Q: The target is a DUF5615 domain-containing protein: MSVHVLVDMNLTPNWVGYFATHGIDSTHWSTVGDPAAPDTELMEWARINHAAIFTYDLDFGTALALTGAAGPSVIQLRGRDVLPSQAGSTVVKVLQKYAAEIEAGALVVIDETRLRVRILPLGD

The starting nanobody, numbered sequentially along its chain, is: EVQLVESGGGLVQAGGSLRLSCVASGITFGDGYMAWYRQPPGNERDWVATIFRGETEYADSVKGRFTVSRDNAKNTLYLQMNSLEPEDTATYYCWDFKHKIWGQGTLVTVSS

A model of the two together, with the target as the first chain:
């Protein structure tokens, strides 16, 4: 359990409590930053704090591609179910299973609609 | 133009009730991944409640007193606030998680 999770503004703050019950340290952006902040500010915070970004927004994937291997890990939740009560067990399972990849730098795409998880390592 | 407009705020005595509304224009709520936040005077915005497809979540400080709901036919999000306390005094904002947009806010003042 070496990676912290930064929850983006497009996901409910209730994820923080849910992650805590599963031994995953996390912070919701609304408690540490400006809710109107650009994605680049969230990415910089995550890099400095050795955190992975958990988001419902595809724009992080685009921004991450522009930064290459220097960007933080990003965990994208895609699909129709975004609450902890709906997607929580799947998200936690993915975070636990791929913790090493996430710590090393990865774009992780969790597609609930297609029942897929894709791990795209950043850089080398 | 995409806008969220809150209404229903005002001055109310402790123990009273108010119902806030948030009407969207330029978008439809669809699955309605929405939240209420509030900003007490001189403080940060705090999460109050989330709704998605009829599933709801509440901050501990309002659980049992506040109820979030949605009327898709009217493209409107509601917050029913009961048993109001002076610490509930704040500007209340609705938030659309998908589009990352705020409303302009509606002020609720709870007097003792």
């Amino acid at each position: 359990m070496s990676v912290h999770v930064l929850v983006d503004m497009n996901l409910t703050p209730n994820w923080v409590g849910y992650f805590a019950t599963h031994g995953i340290d996390s912070t919701h952006w609304s408690t540490v930053g400006d809710p109107a902040a650009p994605d680049t500010e969230l990415m910089e915070w995550a890099r400095i704090n050795h955190a992975a970004i958990f988001t419902y927004d595809l724009d992080f994937g685009t921004a991450l591609a522009l930064t290459g291997a220097a960007g933080p890990s990003v965990i994208q939740l895609r699909g129709r179910d975004v609450l902890p009560s709906q997607a929580g067990s799947t998200v936690v399972k993915v975070l636990q299973k791929y913790a090493a990849e996430i710590e090393a730098g990865a774009l992780v795409v969790i597609d609930e609609t297609r029942l897929r998880v894709r791990i795209l390592p950043l850089g080398d | 133009e995409v806008q969220l407009v809150e209404s229903g705020g005002g001055l109310v005595q402790a123990g009273g009730s108010l119902r806030l509304s948030c009407v969207a224009s330029g978008i439809t709520f669809g699955d309605g991944y929405m939240a209420w936040y509030r900003q007490p005077p001189g403080n940060e915005r705090d999460w109050v409640a989330t709704i998605f497809r009829g599933e709801t979540e509440y901050a501990d400080s309002v659980k049992g007193r506040f109820t979030v709901s949605r009327d898709n036919a009217k493209n409107t999000l509601y917050l029913q606030m009961n048993s109001l306390e002076p610490e509930d005094t704040a500007t209340y904002y609705c938030w659309d998680f998908k589009h990352k947009i705020w409303g302009q806010g509606t002020l609720v003042t709870v007097s003792s």

A: All structures and changes in binding here are predictions, not measurements.

Q: Do F52L and F97Y together disrupt the binder's association with the target?

A: Yes, predicted association is disrupted. In the starting binder, CDR2's Phe52 lies against target Arg80, Val82 and Leu83, and CDR3's Phe97 against target Asn10 through Pro13. The variant has no reliable pose, and neither mutation can be blamed alone.

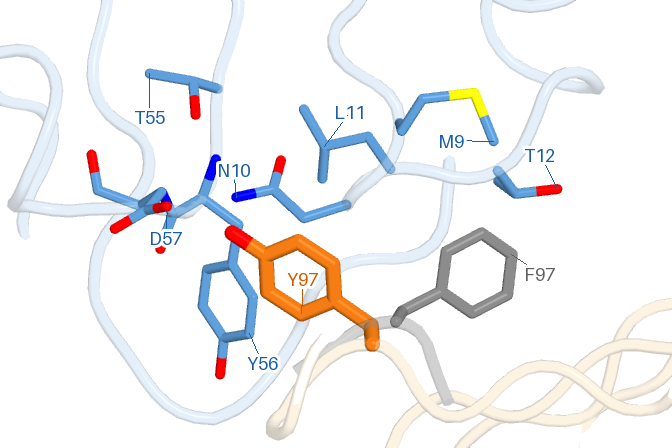
F97Y overlaid on the earlier pose, with the old side chain gray, the new one orange and target residues, including Asn10 and Leu11, blue. Throughout, dashed lines are the polar contacts of just the one model drawn; some don't hold up in repeat predictions, and the text doesn't count them.

Q: If K100L is made, does binding suffer?

A: Yes, predicted binding suffers badly. Lys100 in CDR3 forms salt bridges with target Asp8, Asp39 and Asp57. Leucine has no charge to offer this acidic patch, which probably explains the loss.

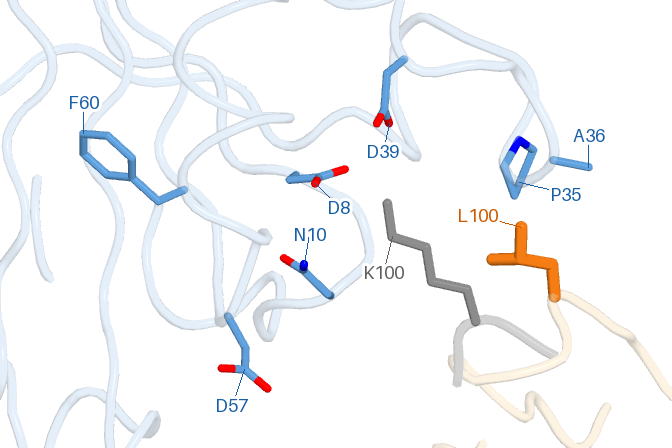
K100L beside target Asp8, Asp39 and Asp57.

Q: Is F52K enhancing, neutral or detrimental for affinity?

A: Detrimental, by prediction. Lysine cannot be placed with confidence, but it replaces a ring resting on target Val82 and Leu83, and may bring an unwelcome positive charge near target Arg80.

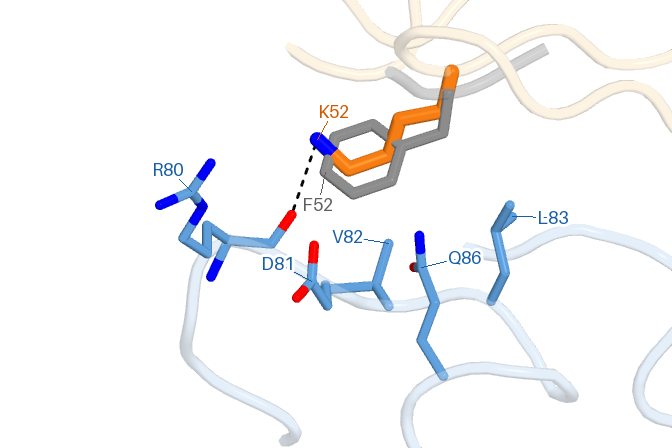
F52K beside target Arg80, Val82 and Leu83.

Q: Does F97L disrupt association?

A: Yes, severely in the prediction, and no dependable pose emerges. Leucine is still hydrophobic, but may lack the broad, flat face that the binder's Phe97 lays against target Asn10 through Pro13.

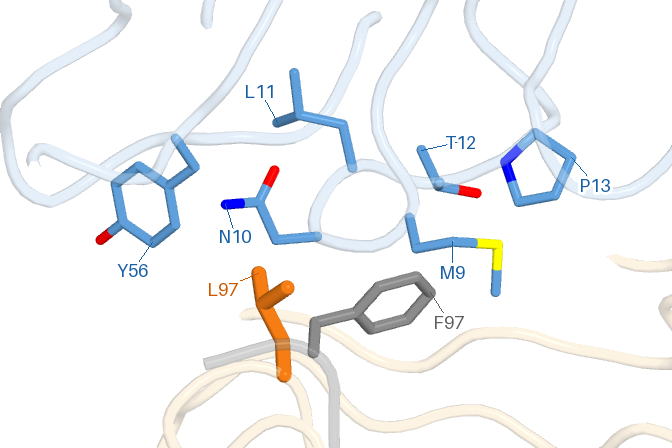
F97L overlaid on the earlier pose, with target Asn10, Leu11, Thr12 and Pro13.

Q: Would binding suffer with E57D?

A: No, it is predicted to improve, and this becomes the running best. The shorter CDR2 acid keeps its hydrogen bonds to target Thr12 and Asn14 and adds contact with Leu83.

The pose also shifts. Binder Tyr33 moves its hydrogen bond from the backbone of target Thr12 to that of Met9, and trades packing on Val82 for Met9. Binder Phe52 reaches target Tyr56, while binder Thr50 loses its hydrogen bond to target Thr12. The benefit may come from this whole reseating.

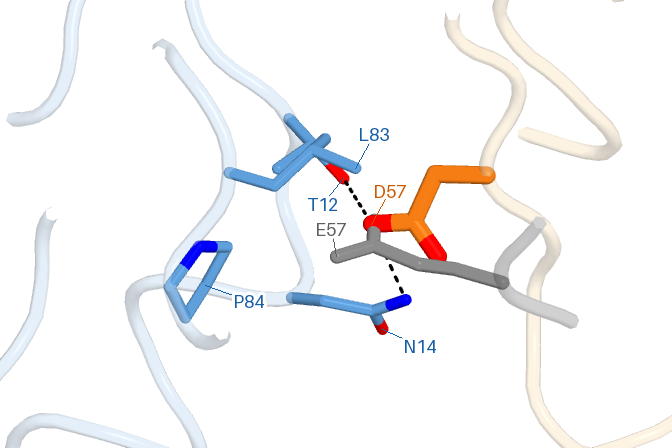
E57D beside target Thr12, Asn14 and Leu83.

Q: With E57D carried forward, how would you classify W95F?

A: Strongly detrimental to predicted affinity. Trp95 in CDR3 rests on target Met9 and Pro35. The variant's pose is uncertain, but a smaller ring plausibly covers this nonpolar surface less well.

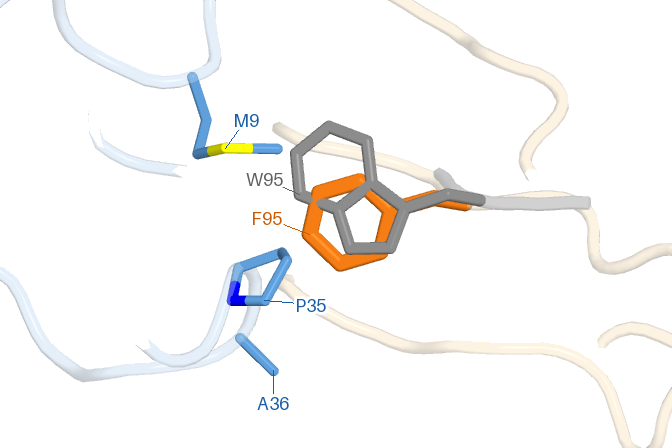
W95F beside target Met9, Pro35 and Ala36.

Q: Does Y33K disrupt association?

A: Yes, computed association is greatly weakened, with no trustworthy pose. Tyr33 in CDR1 nestles against target Met9, Asn10 and Leu11 and hydrogen-bonds to the Met9 backbone. A flexible, charged chain is probably a poor substitute for its ring.

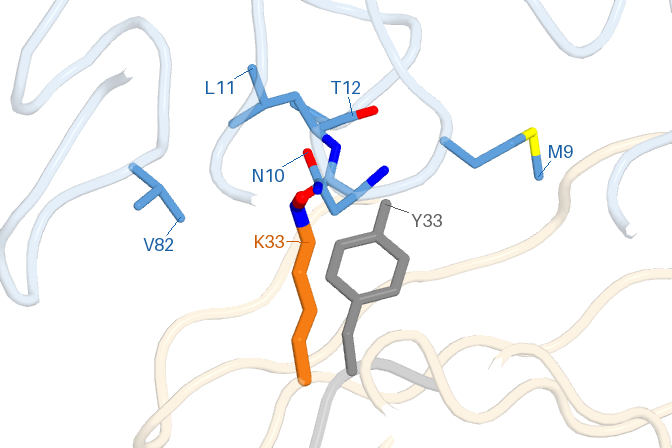
Y33K beside target Met9, Asn10 and Leu11.

Q: If the step is F97M, does binding suffer?

A: Yes, modelled binding suffers. Methionine touches target Met9 and Asn10, just as phenylalanine does in the shifted pose, so the contacts alone do not explain the drop.

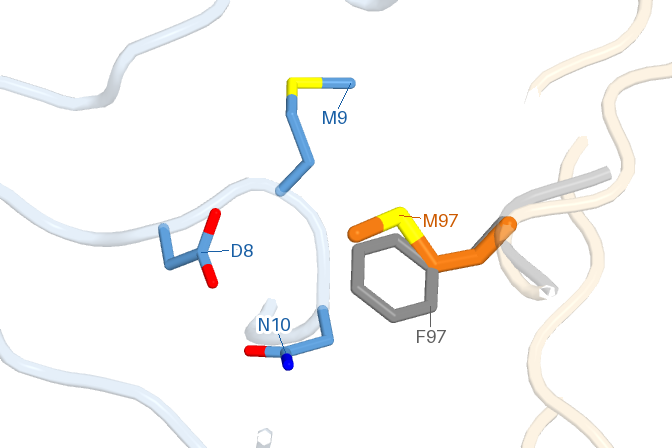
F97M beside target Asp8, Met9 and Asn10.

Q: Is F52W with K100E enhancing, neutral or detrimental?

A: Highly detrimental in the prediction, leaving the pose unresolved. Tryptophan enlarges a ring that sits against target Tyr56 and Val82, while glutamate reverses the charge that pairs with target Asp39. Crowding or repulsion could be responsible, and this step cannot separate them.

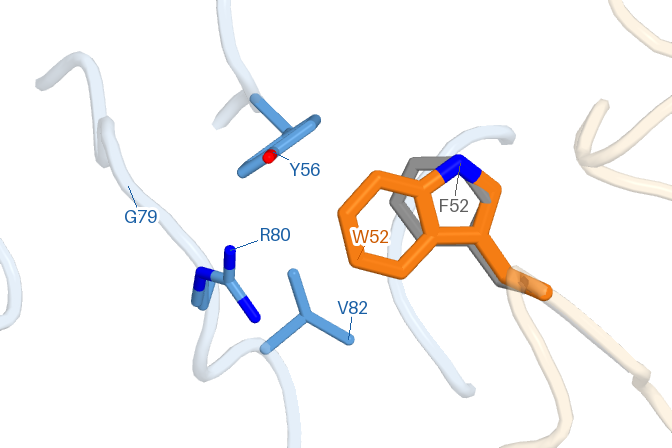
F52W overlaid on the earlier pose, with target Tyr56, Arg80 and Val82.

Q: Does F97L disrupt association now that E57D is present?

A: Yes, predicted association again falls sharply, without a reliable pose. Leucine seems unable to replace the ring against target Met9 and Asn10 in this arrangement either.

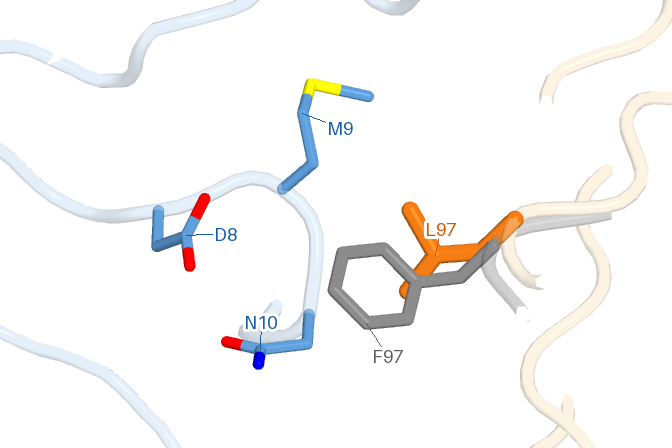
F97L beside target Asp8, Met9 and Asn10.

Q: Would binding suffer with F97Y?

A: No, it is expected to improve, and F97Y joins E57D in the running best. The ring stays against target Met9 and Asn10, and the added hydroxyl can account for new hydrogen bonds to the target's Asp8 and Asp57, the likely source of the gain. Binder Arg53 also gains packing against target Tyr56. The earlier loss with this mutation may reflect its pairing with F52L or the absence of E57D.

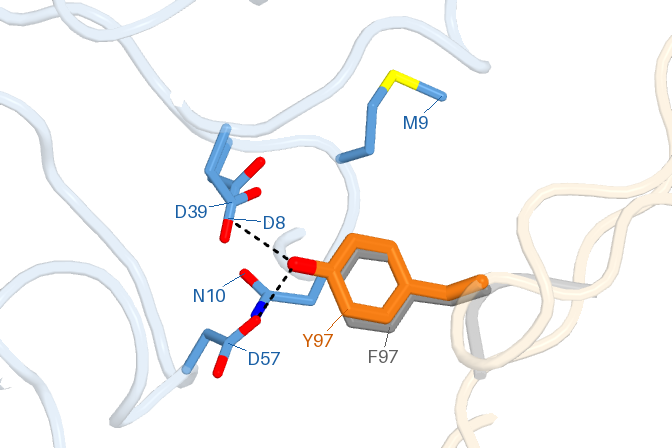
F97Y beside target Asp8, Met9, Asn10 and Asp57.

Q: On that background, how does Y33P affect affinity?

A: It is predicted to be detrimental. Proline keeps contact with target Asn10 but gives up Met9, Leu11 and the hydrogen bond to the Met9 backbone. A new hydrogen bond from binder Lys100 to the backbone of target Ala37 apparently does not compensate.

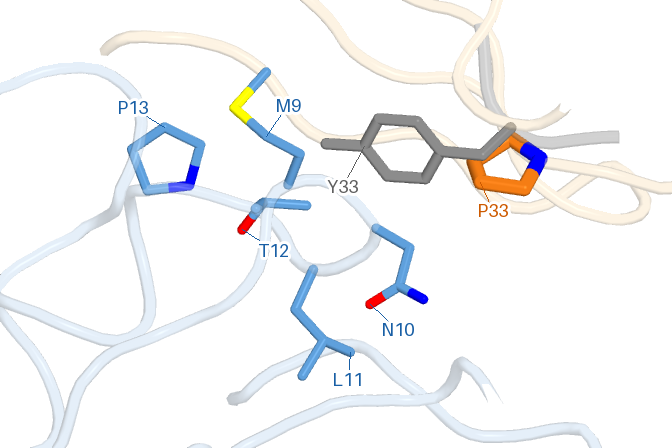
Y33P beside target Met9, Asn10 and Leu11.

Q: Does F52D disrupt association?

A: Yes, modelled association is badly disrupted. The ring's packing against target Tyr56 and Val82 gives way to an aspartate that only grazes Asn10 and Val82. Binder Glu55 also ends up near target Asp81, possibly adding repulsion.

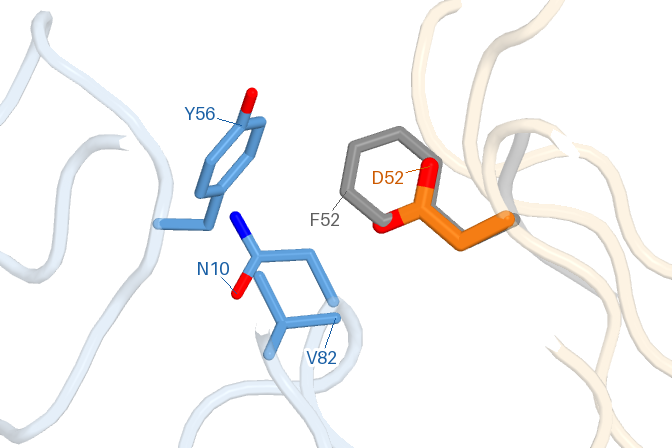
F52D beside target Asn10, Tyr56 and Val82.

Q: If F52H and R53L are made together, does binding suffer?

A: No, predicted binding improves greatly, and both enter the running best. Histidine preserves the ring contacts with target Tyr56 and Val82. Next to it in CDR2, leucine gives up arginine's hydrogen bonds to target Tyr56 and the Gly79 backbone, but lies against Tyr56 and Arg80 and hydrogen-bonds to Arg80 through its own backbone.

Binder Asp31 gains a salt bridge to target Arg80, and binder Glu55 settles against target Val82 and Gln86. Removing a positive charge near Arg80 may help, though neither mutation is tested alone.

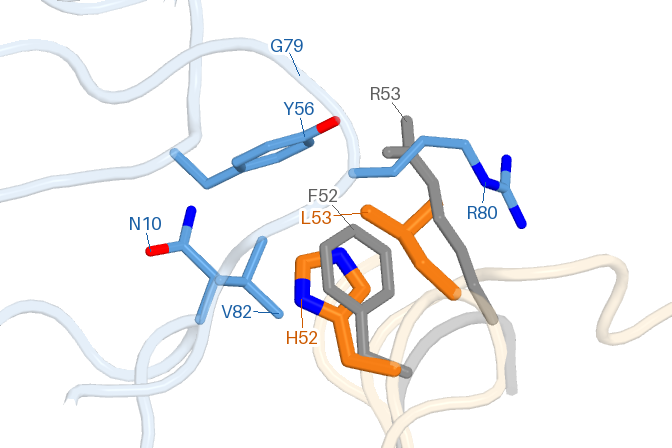
F52H and R53L beside target Tyr56, Gly79, Arg80 and Val82.

Q: With that pair kept, is Y33F enhancing, neutral or detrimental?

A: About neutral for predicted affinity, so the running best keeps tyrosine. Both rings contact target Met9, Asn10 and Leu11. Binder Tyr33 no longer makes its hydrogen bond in this design, which may be why the hydroxyl matters little.

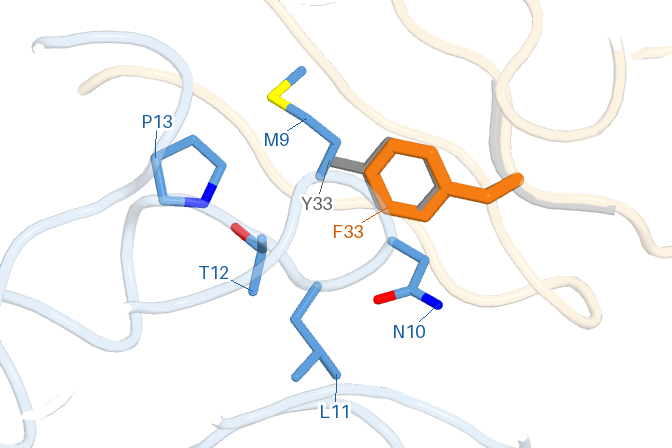
Y33F beside target Met9, Asn10 and Leu11.

Q: Do H52E and Y58T disrupt association?

A: Yes, the predicted loss is large, and the pose is uncertain. Binder His52 rests on target Tyr56 and Val82, while CDR2's Tyr58 hydrogen-bonds to target Asn14 through its own backbone. Swapping a ring for an acid echoes F52D, but Y58T may contribute too.

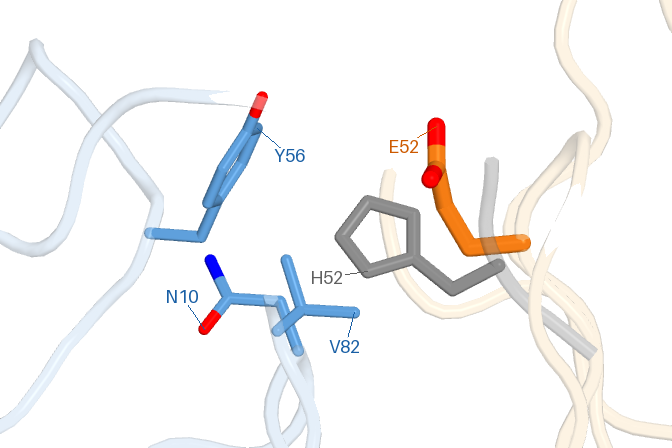
H52E overlaid on the earlier pose, with target Asn10, Tyr56 and Val82.

Q: Would binding suffer with Y33D?

A: Yes, computed binding suffers heavily, with no credible pose. A short, charged side chain probably cannot replace the ring's packing against target Met9, Asn10 and Leu11.

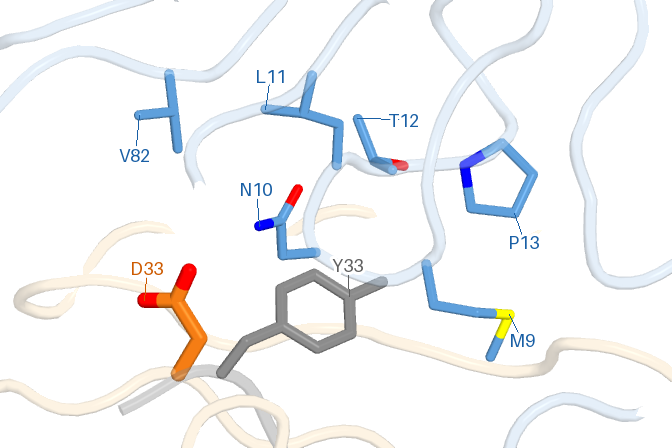
Y33D beside target Met9, Asn10 and Leu11.

Q: Which design is best overall?

A: The one carrying F52H, R53L, E57D and F97Y, which has a confidently modelled interface and is predicted to bind far better than the start: EVQLVESGGGLVQAGGSLRLSCVASGITFGDGYMAWYRQPPGNERDWVATIHLGETDYADSVKGRFTVSRDNAKNTLYLQMNSLEPEDTATYYCWDYKHKIWGQGTLVTVSS

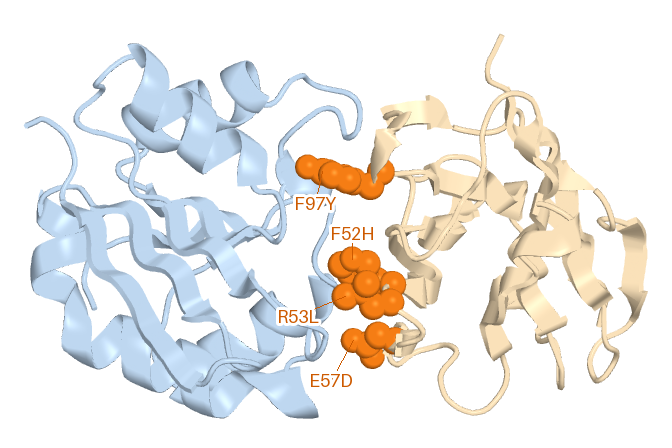
The whole final complex, with the target pale blue, the binder pale orange and the side chains that differ from the start as orange spheres.

Q: What does this target want from a binder?

A: The predictions favor aromatic side chains around the target's Met9 to Leu11 loop: tyrosine or phenylalanine at binder position 33, tryptophan at 95, and tyrosine at 97, which also reaches target Asp8 and Asp57. Against target Tyr56, Arg80 and Val82, they favor a compact ring at binder position 52, best as histidine paired with leucine at 53. They also favor a short acid at binder position 57 for target Thr12 and Asn14, and lysine at 100 for target Asp39.

They argue against charges or proline at binder position 33, charges at 52, a smaller ring at 95, leucine or methionine at 97, and losing the positive charge at 100.